# Fitting a minibinder to RsfS

The binder covers a mixed surface on the bacterial ribosomal silencing factor RsfS: a sheet with greasy and aromatic side chains, its flanking loops, and a helical stretch near the C-terminus. All structures and binding effects here come from computation, not measurement.

Target: MKNVKNTLNSKHMLSTISNLLSEHHAINITTIDVKQTTSFTDFMLICEGTSQRHIEALVDELIKSPLITVRNKSQNKCKDDLWMVVDCLDVVVHIMHKDARHHYQLEKLWEPI

Starting binder: NREAEAALAKLEEIIESGGSEEEFIRAFRAALRVLKGKSEEASRFILRIMRLYREYVERRERQ

The two are predicted to dock like this:
């Protein structure tokens, strides 16, 4: 019951998150519809920040927005490459330094093998 | 959840054995199908398998 309304509005939530990130200068926002692959989220959103501080600020904007529920988040940092994973229920957001994005190529996880 | 733990163990095994990218992606997608719904358990699970993907990539680099 508590997730039914979010499921019906998942495209709206995706748009809300995308606009917030773009407004705060996230780069190269890419979305992947994962509804056919899994039932625990509807979309993966992948974007870039320009620095550790910028990426942390983007996460903070998601957390403080009254329109977005952040259930959980995790940091996948290796050396100087920051990669934040933020669970926003219907959308899982990946905010990455450009070097981390190039290195890990998350889109492969969803492409045809 | 034993099925979820088995899926994680499979990913860890592929990391330790140096398995192919195709092998990892297949196991990753199988893991995504284990937990249904949008529960807190599923939330922790996705964060954890993303960490395992990072570990897979890092291990491949060190070899």
């Amino acid at each position: 019951m508590k997730n039914v309304k979010n499921t019906l509005n998942s495209k709206h939530m995706l748009s809300t998150i995308s606009n917030l990130l773009s407004e705060h200068h996230a780069i190269n926002i890419t979305t992947i519809d994962v509804k056919q692959t899994t039932s625990f989220t509807d979309f993966m959103l992948i974007c870039e920040g320009t620095s550790q501080r910028h990426i942390e600020a983007l996460v903070d904007e998601l957390i403080k927005s009254p329109l977005i529920t952040v259930r959980n988040k995790s940091q996948n940092k290796c050396k100087d490459d920051l990669w934040m994973v933020v669970d926003c229920l219907d959308v899982v957001v990946h905010i990455m330094h450009k070097d981390a994005r190039h290195h890990y190529q998350l889109e492969k996880l969803w492409e045809p093998i | 959840n034993r099925e979820a733990e088995a899926a994680l163990a499979k990913l860890e095994e592929i990391i330790e054995s140096g398995g192919s990218e195709e092998e990892f992606i297949r196991a990753f997608r199988a893991a995504l199908r284990v937990l249904k719904g949008k529960s807190e358990e599923a939330s922790r699970f996705i964060l954890r398998i993303m960490r395992l993907y990072r570990e897979y990539v890092e291990r491949r680099e060190r070899q």

Each round edits the incumbent, the best binder so far. Edits come together, so explanations are inferences. Residues belong to the binder unless marked as the target's.

## Helix 2 and the target's sheet

Round 1. L32 in helix 2 rests on target W110, while E40 and R44 in helix 3 graze target R71 and N72. What do L32R, E40Y and R44H do?

Prediction: Binding is much weaker. R32 reaches target T37 and Y40 meets target R71, but helix 2 loses its packing on target I113. A long, charged side chain may crowd this nonpolar spot.

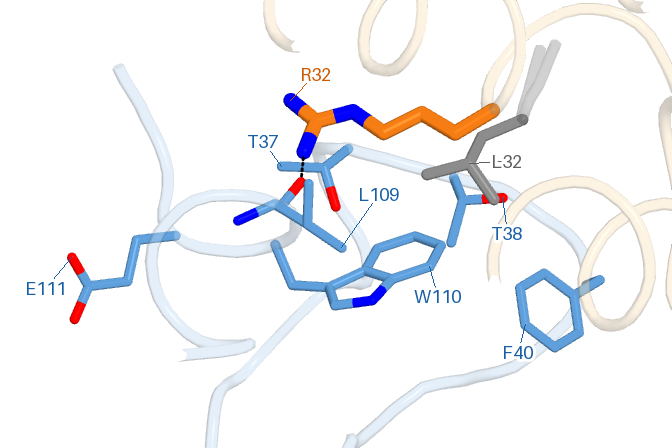
L32R near target T37, T38 and W110, with the old side chain gray, the new one orange and target residues blue. Here and below, any dashes link polar atoms that lie close in one sampled model; the description keeps to bonds found in a majority of the models.

Round 2. L32 touches target W110; in helix 3, I46 touches target F40, and R54 target N76 and Y104. How do L32A, I46Y and R54I fare?

Prediction: The predicted effect is positive, and all three edits carry forward. Y46 spreads over target F40, M44, V85, V92 and W110 and hydrogen-bonds to target H94, plausibly filling a hollow. I54 packs against target K79, W83 and Y104, while A32 keeps leucine's contacts.

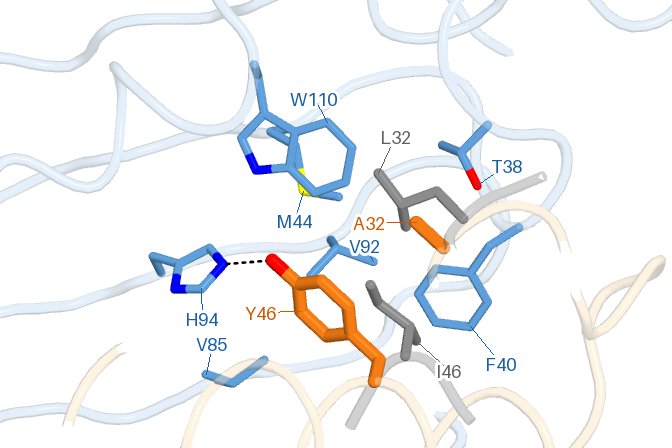
I46Y and L32A with target T38, F40, H94 and W110.

Round 3. E21 forms a salt bridge with target K108. R29 hydrogen-bonds to the target backbone at K108, L109 and E111, and R51 at K77 and C78. What follows from E21Q, R29H and R51I?

Prediction: The design is inferior by the score. The salt bridge and R51's bonds vanish, and H29 bonds only to target L109. Losing these polar links probably costs grip.

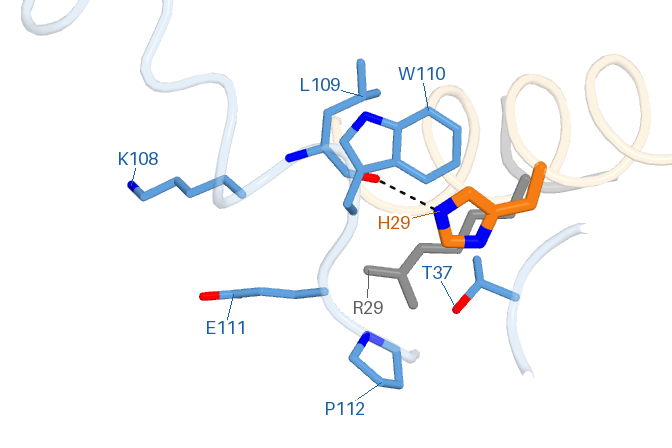
R29H beside target K108, L109 and E111.

Round 4. R29 holds that target backbone, E40 skims target R71, and S43 hydrogen-bonds to target D87. What about R29E, E40L and S43P?

Prediction: Predicted binding is weaker. E29 barely reaches the target and cannot donate hydrogen bonds to backbone carbonyls. L40 has no lasting contact, and P43 loses serine's bond and may strain helix 3.

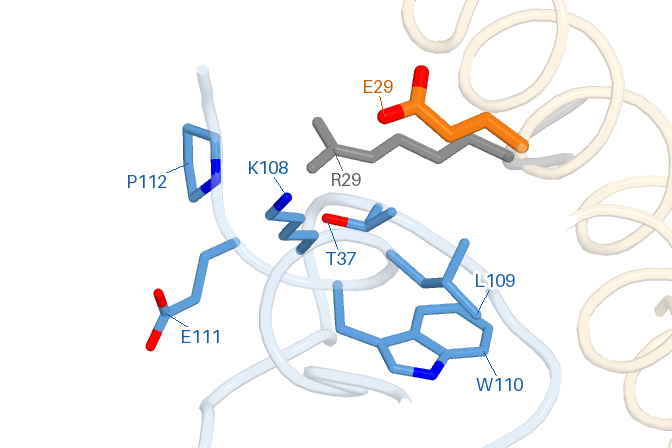
R29E near target L109, W110 and E111.

Round 5. E21 pairs with target K108, F28 lies on target L109 and W110, and loop residue K36 brushes target S39. How do E21D, F28Y and K36Q compare?

Prediction: They are predicted to weaken binding greatly. The shorter D21 loses the salt bridge. Y28 keeps the same partners, but its hydroxyl may be unwelcome among them.

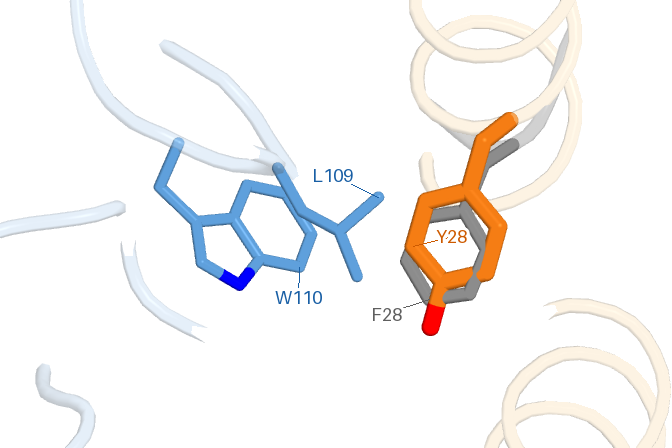
F28Y against target L109 and W110.

## Helix 3 and the connecting loop

Round 6. I25 contacts target K108 and I113, A42 target F40, and I54 target K79, W83 and Y104. What comes of I25L, A42E and I54L?

Prediction: The predicted effect is negative. L25 trades target K108 for L109, L54 loses target W83, and E42 scarcely meets target F40. Charge probably suits that ring poorly, and side-chain branching may also matter.

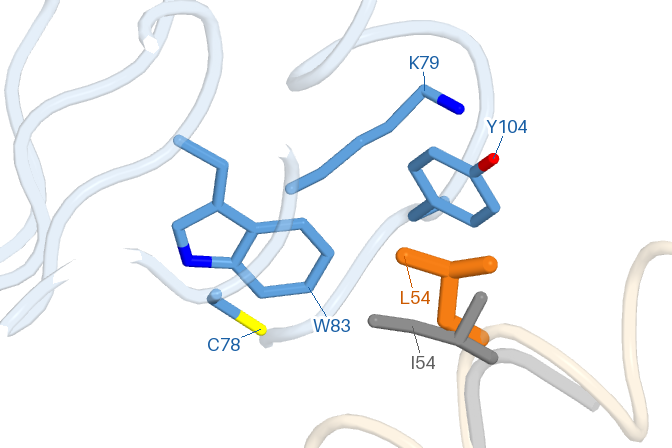
I54L with target K79, W83 and Y104.

Round 7. S39 bonds through its backbone to target R71, which E40 grazes, and L47 sits on target V85. What do S39V, E40N and L47I do?

Prediction: Predicted binding is about the same, so the incumbent stays. V39 keeps the backbone bond, which needs no particular side chain. I47 retains target V85 and adds N76.

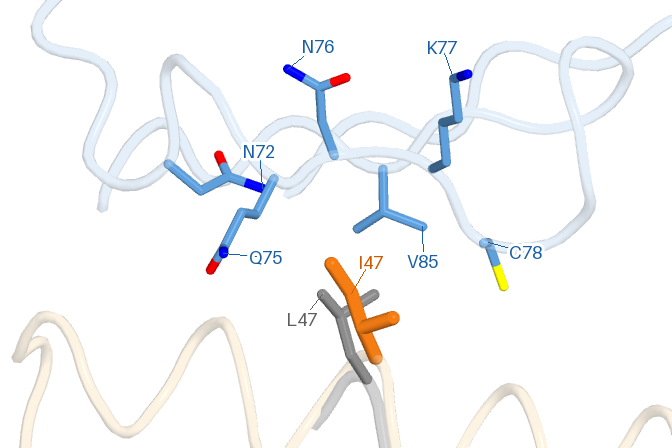
L47I near target N76 and V85.

Round 8. S39 and E40 adjoin target R71, and S43 bonds to target D87. What happens with S39Q, E40D and S43V?

Prediction: The design ties by the score and is not kept. Q39 loses the backbone bond, and V43 merely rests against target D87. Neither hydrogen bond appears essential.

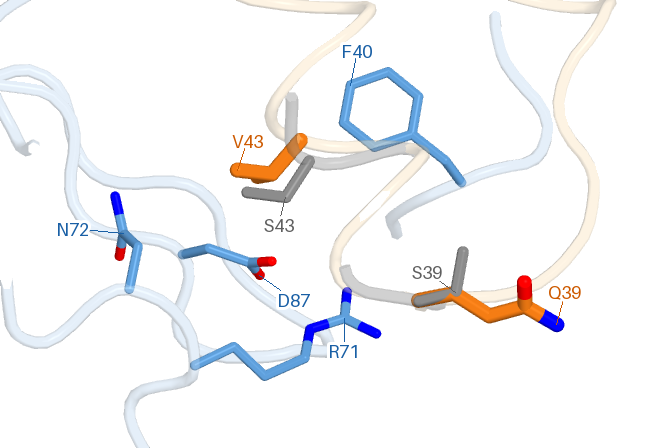
S43V and S39Q near target R71 and D87.

Round 9. K38 forms a salt bridge with target D90, Y46 covers the target's sheet, and M50 touches target W83, H94 and L109. How do K38M, Y46E and M50L fare?

Prediction: Binding is far weaker. M38 loses the salt bridge, and L50 loses target W83 and L109. E46 keeps only target F40 for packing and brings negative charge near target D87, likely adding repulsion to an emptied hollow.

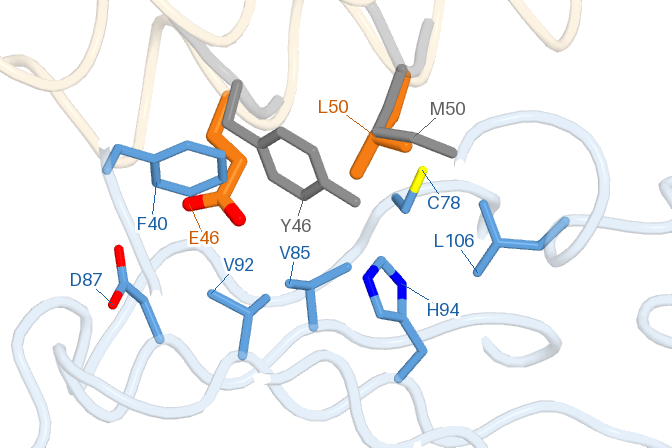
Y46E and M50L with target F40, D87 and H94.

Round 10. R33 bonds to the target backbone at Q36 and T37, S39 at R71, and R51 at K77 and C78. What follows from R33Y, S39I and R51V?

Prediction: The result is far inferior by the score. Y33 leans on target T38 and S39, but all those bonds disappear, as does K38's to target R71. Packing apparently cannot replace so much polar contact.

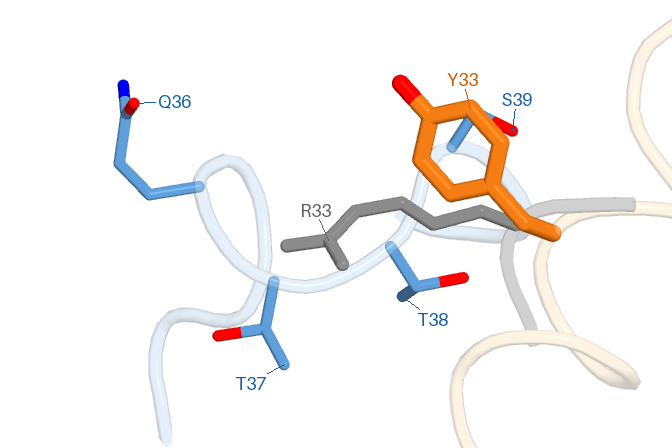
R33Y beside target Q36, T37, T38 and S39.

Round 11. S43 bonds to target D87, M50 packs on target W83, H94 and L109, and E61 bonds to target H103. What about S43H, M50H and E61S?

Prediction: These edits are predicted to weaken binding. H43 adds a bond to target N72, but S61 loses its bond, and H50 gives up target W83 and L109 while gaining W110. A rigid, polar ring may fit worse there than flexible methionine.

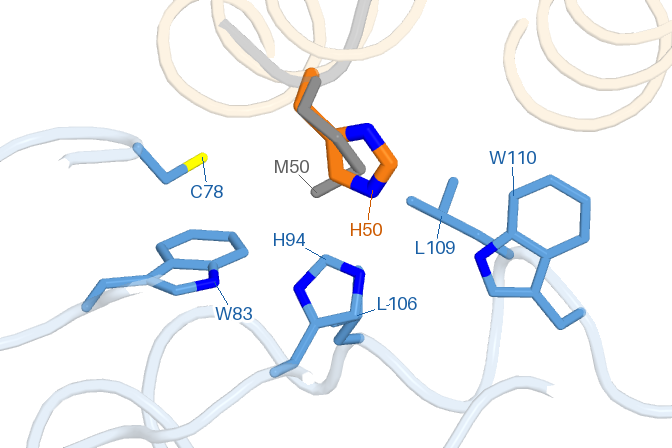
M50H among target W83, H94, L109 and W110.

## The aromatic patch and its rim

Round 12. E21 pairs with target K108, Y46 bonds to target H94, and V57 touches target Y104. What do E21K, Y46F and V57Y do?

Prediction: The predicted effect is strongly negative. K21 loses the salt bridge, F46 lacks the hydroxyl that reached target H94, and Y57 finds no new partner. Either lost polar contact could be responsible.

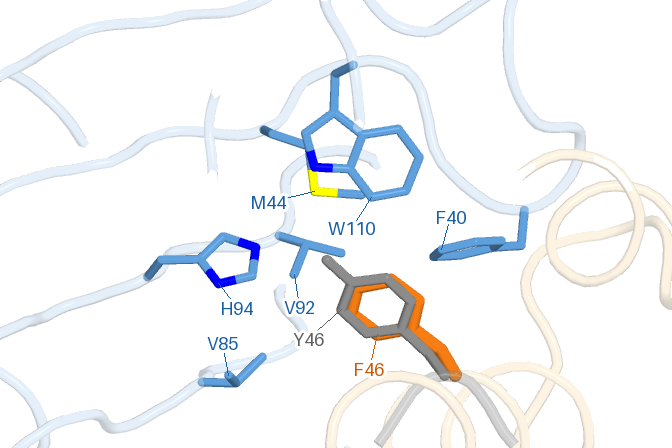
Y46F with target F40, H94 and W110.

Round 13. R29 bonds to the target backbone around L109, S39 at R71, and Y53 at Y104. How do R29Q, S39T and Y53F compare?

Prediction: Predicted binding is stronger, and this becomes the incumbent. Q29 preserves the bonds to target L109 and E111, while T39 only skims target R71. F53 gives up its bond but adds target W83 and L106 to Y104 and L109, suggesting that a purely nonpolar ring fits better.

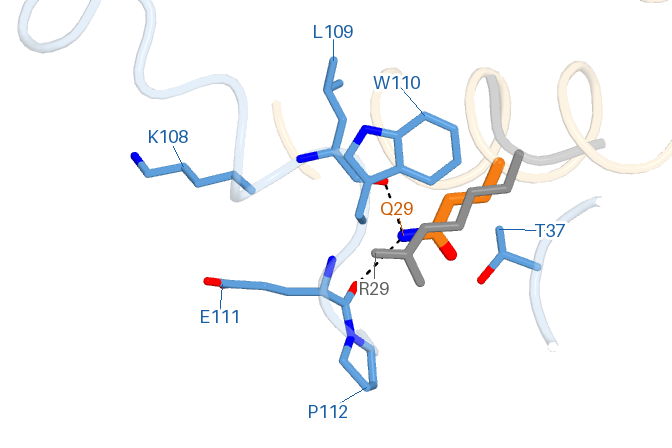
R29Q beside target T37, L109 and E111.

Round 14. In helix 3, L47 touches target V85, while F45 and I49 have no lasting target contact. What comes of F45Y, L47M and I49M?

Prediction: The design is superior by the score, and its edits are kept. The longer M47 adds target C78, and elsewhere L35 gains target F40. Y45 and M49 stay off the target, so their own contacts explain nothing.

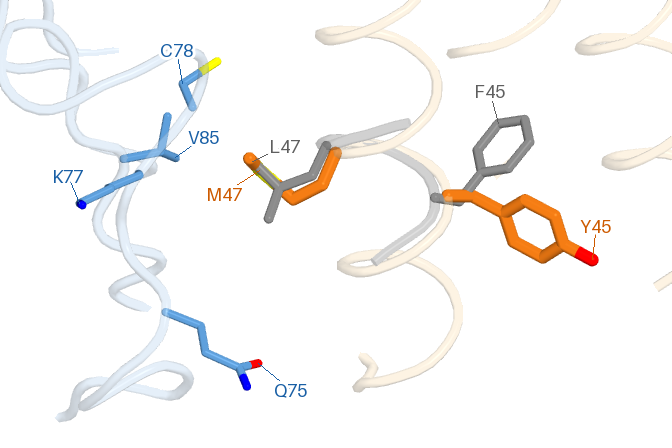
L47M and F45Y, with target C78 and V85.

Round 15. S17 in helix 1 is off the interface, K36 brushes target S39, and E61 bonds to target H103. What happens with S17T, K36P and E61A?

Prediction: The predicted effect is neutral, leaving the incumbent in place. T17 and P36 add no contacts. A61 loses its bond, but E58 picks up target H103, perhaps compensating.

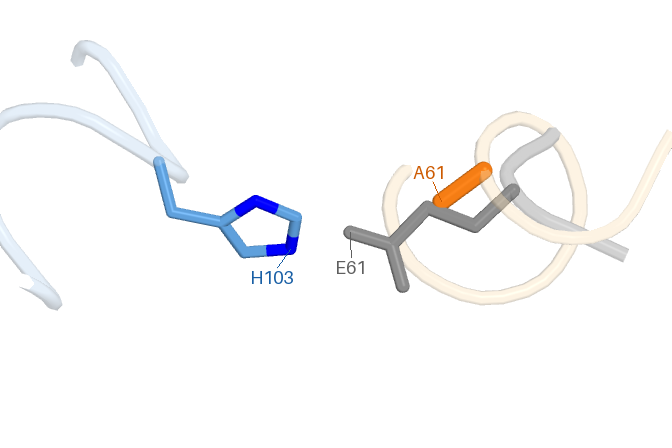
E61A near target H103.

Round 16. G37 bonds through its backbone to target S39, Y46 bonds to target H94, and F53 contacts target W83, Y104, L106 and L109. What follows from G37I, Y46F and F53L?

Prediction: Binding is much weaker. I37 and F46 lose those hydrogen bonds, and L53 retains only target L109, probably underfilling the site. Both designs with F46 are far inferior, though neither isolates that edit.

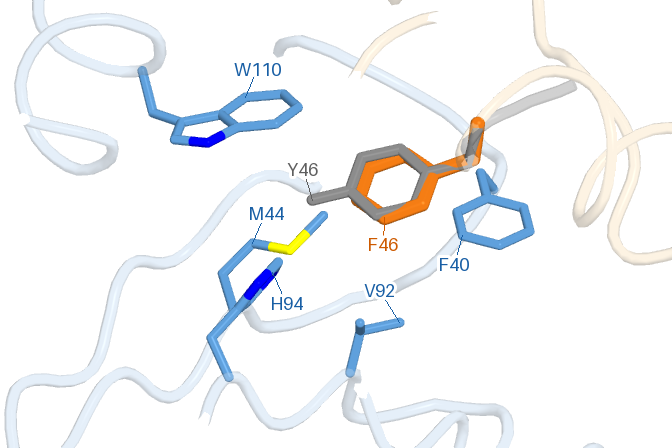
Y46F among target F40, M44, H94 and W110.

## What RsfS wants from a binder

The best design comes from round 14. Its modelled interface is confident, and its predicted binding is far stronger than the starting binder's.

Final binder: NREAEAALAKLEEIIESGGSEEEFIRAFQAAARVLKGKTEEASRYYMRMMRLFIEYVERRERQ

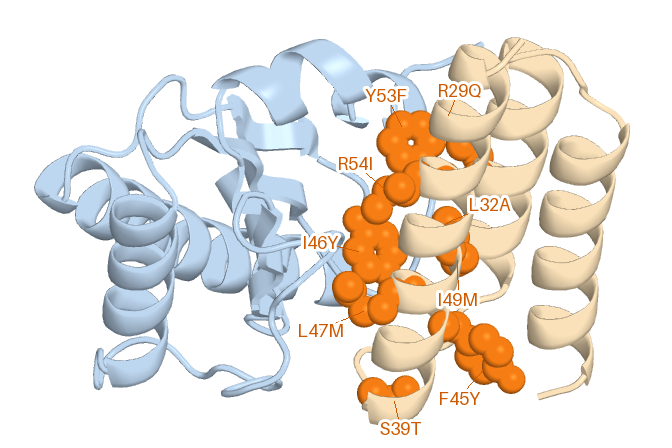
The final complex, with the target pale blue, the binder pale orange and side chains that differ from the start as orange spheres.

The predictions favor a nonpolar core along helix 3: tyrosine at 46 to cover the target's sheet and bond to its H94, flexible methionines at 47 and 50, phenylalanine at 53, and isoleucine at 54 against target W83 and Y104. From helix 2, I25, F28 and a small A32 cover target L109 and W110.

Around this core, they favor glutamate at 21 for target K108, a hydrogen-bond donor such as glutamine at 29 for the target's backbone, and lysine at 38 for target D42 and D90. Positions 39, 40 and 61 appear more tolerant. With single edits untested, the predictions argue for avoiding charge at 32, 42 or 46, removal of the hydroxyl at 46, a smaller side chain at 53, and wholesale loss of the polar links at the rim.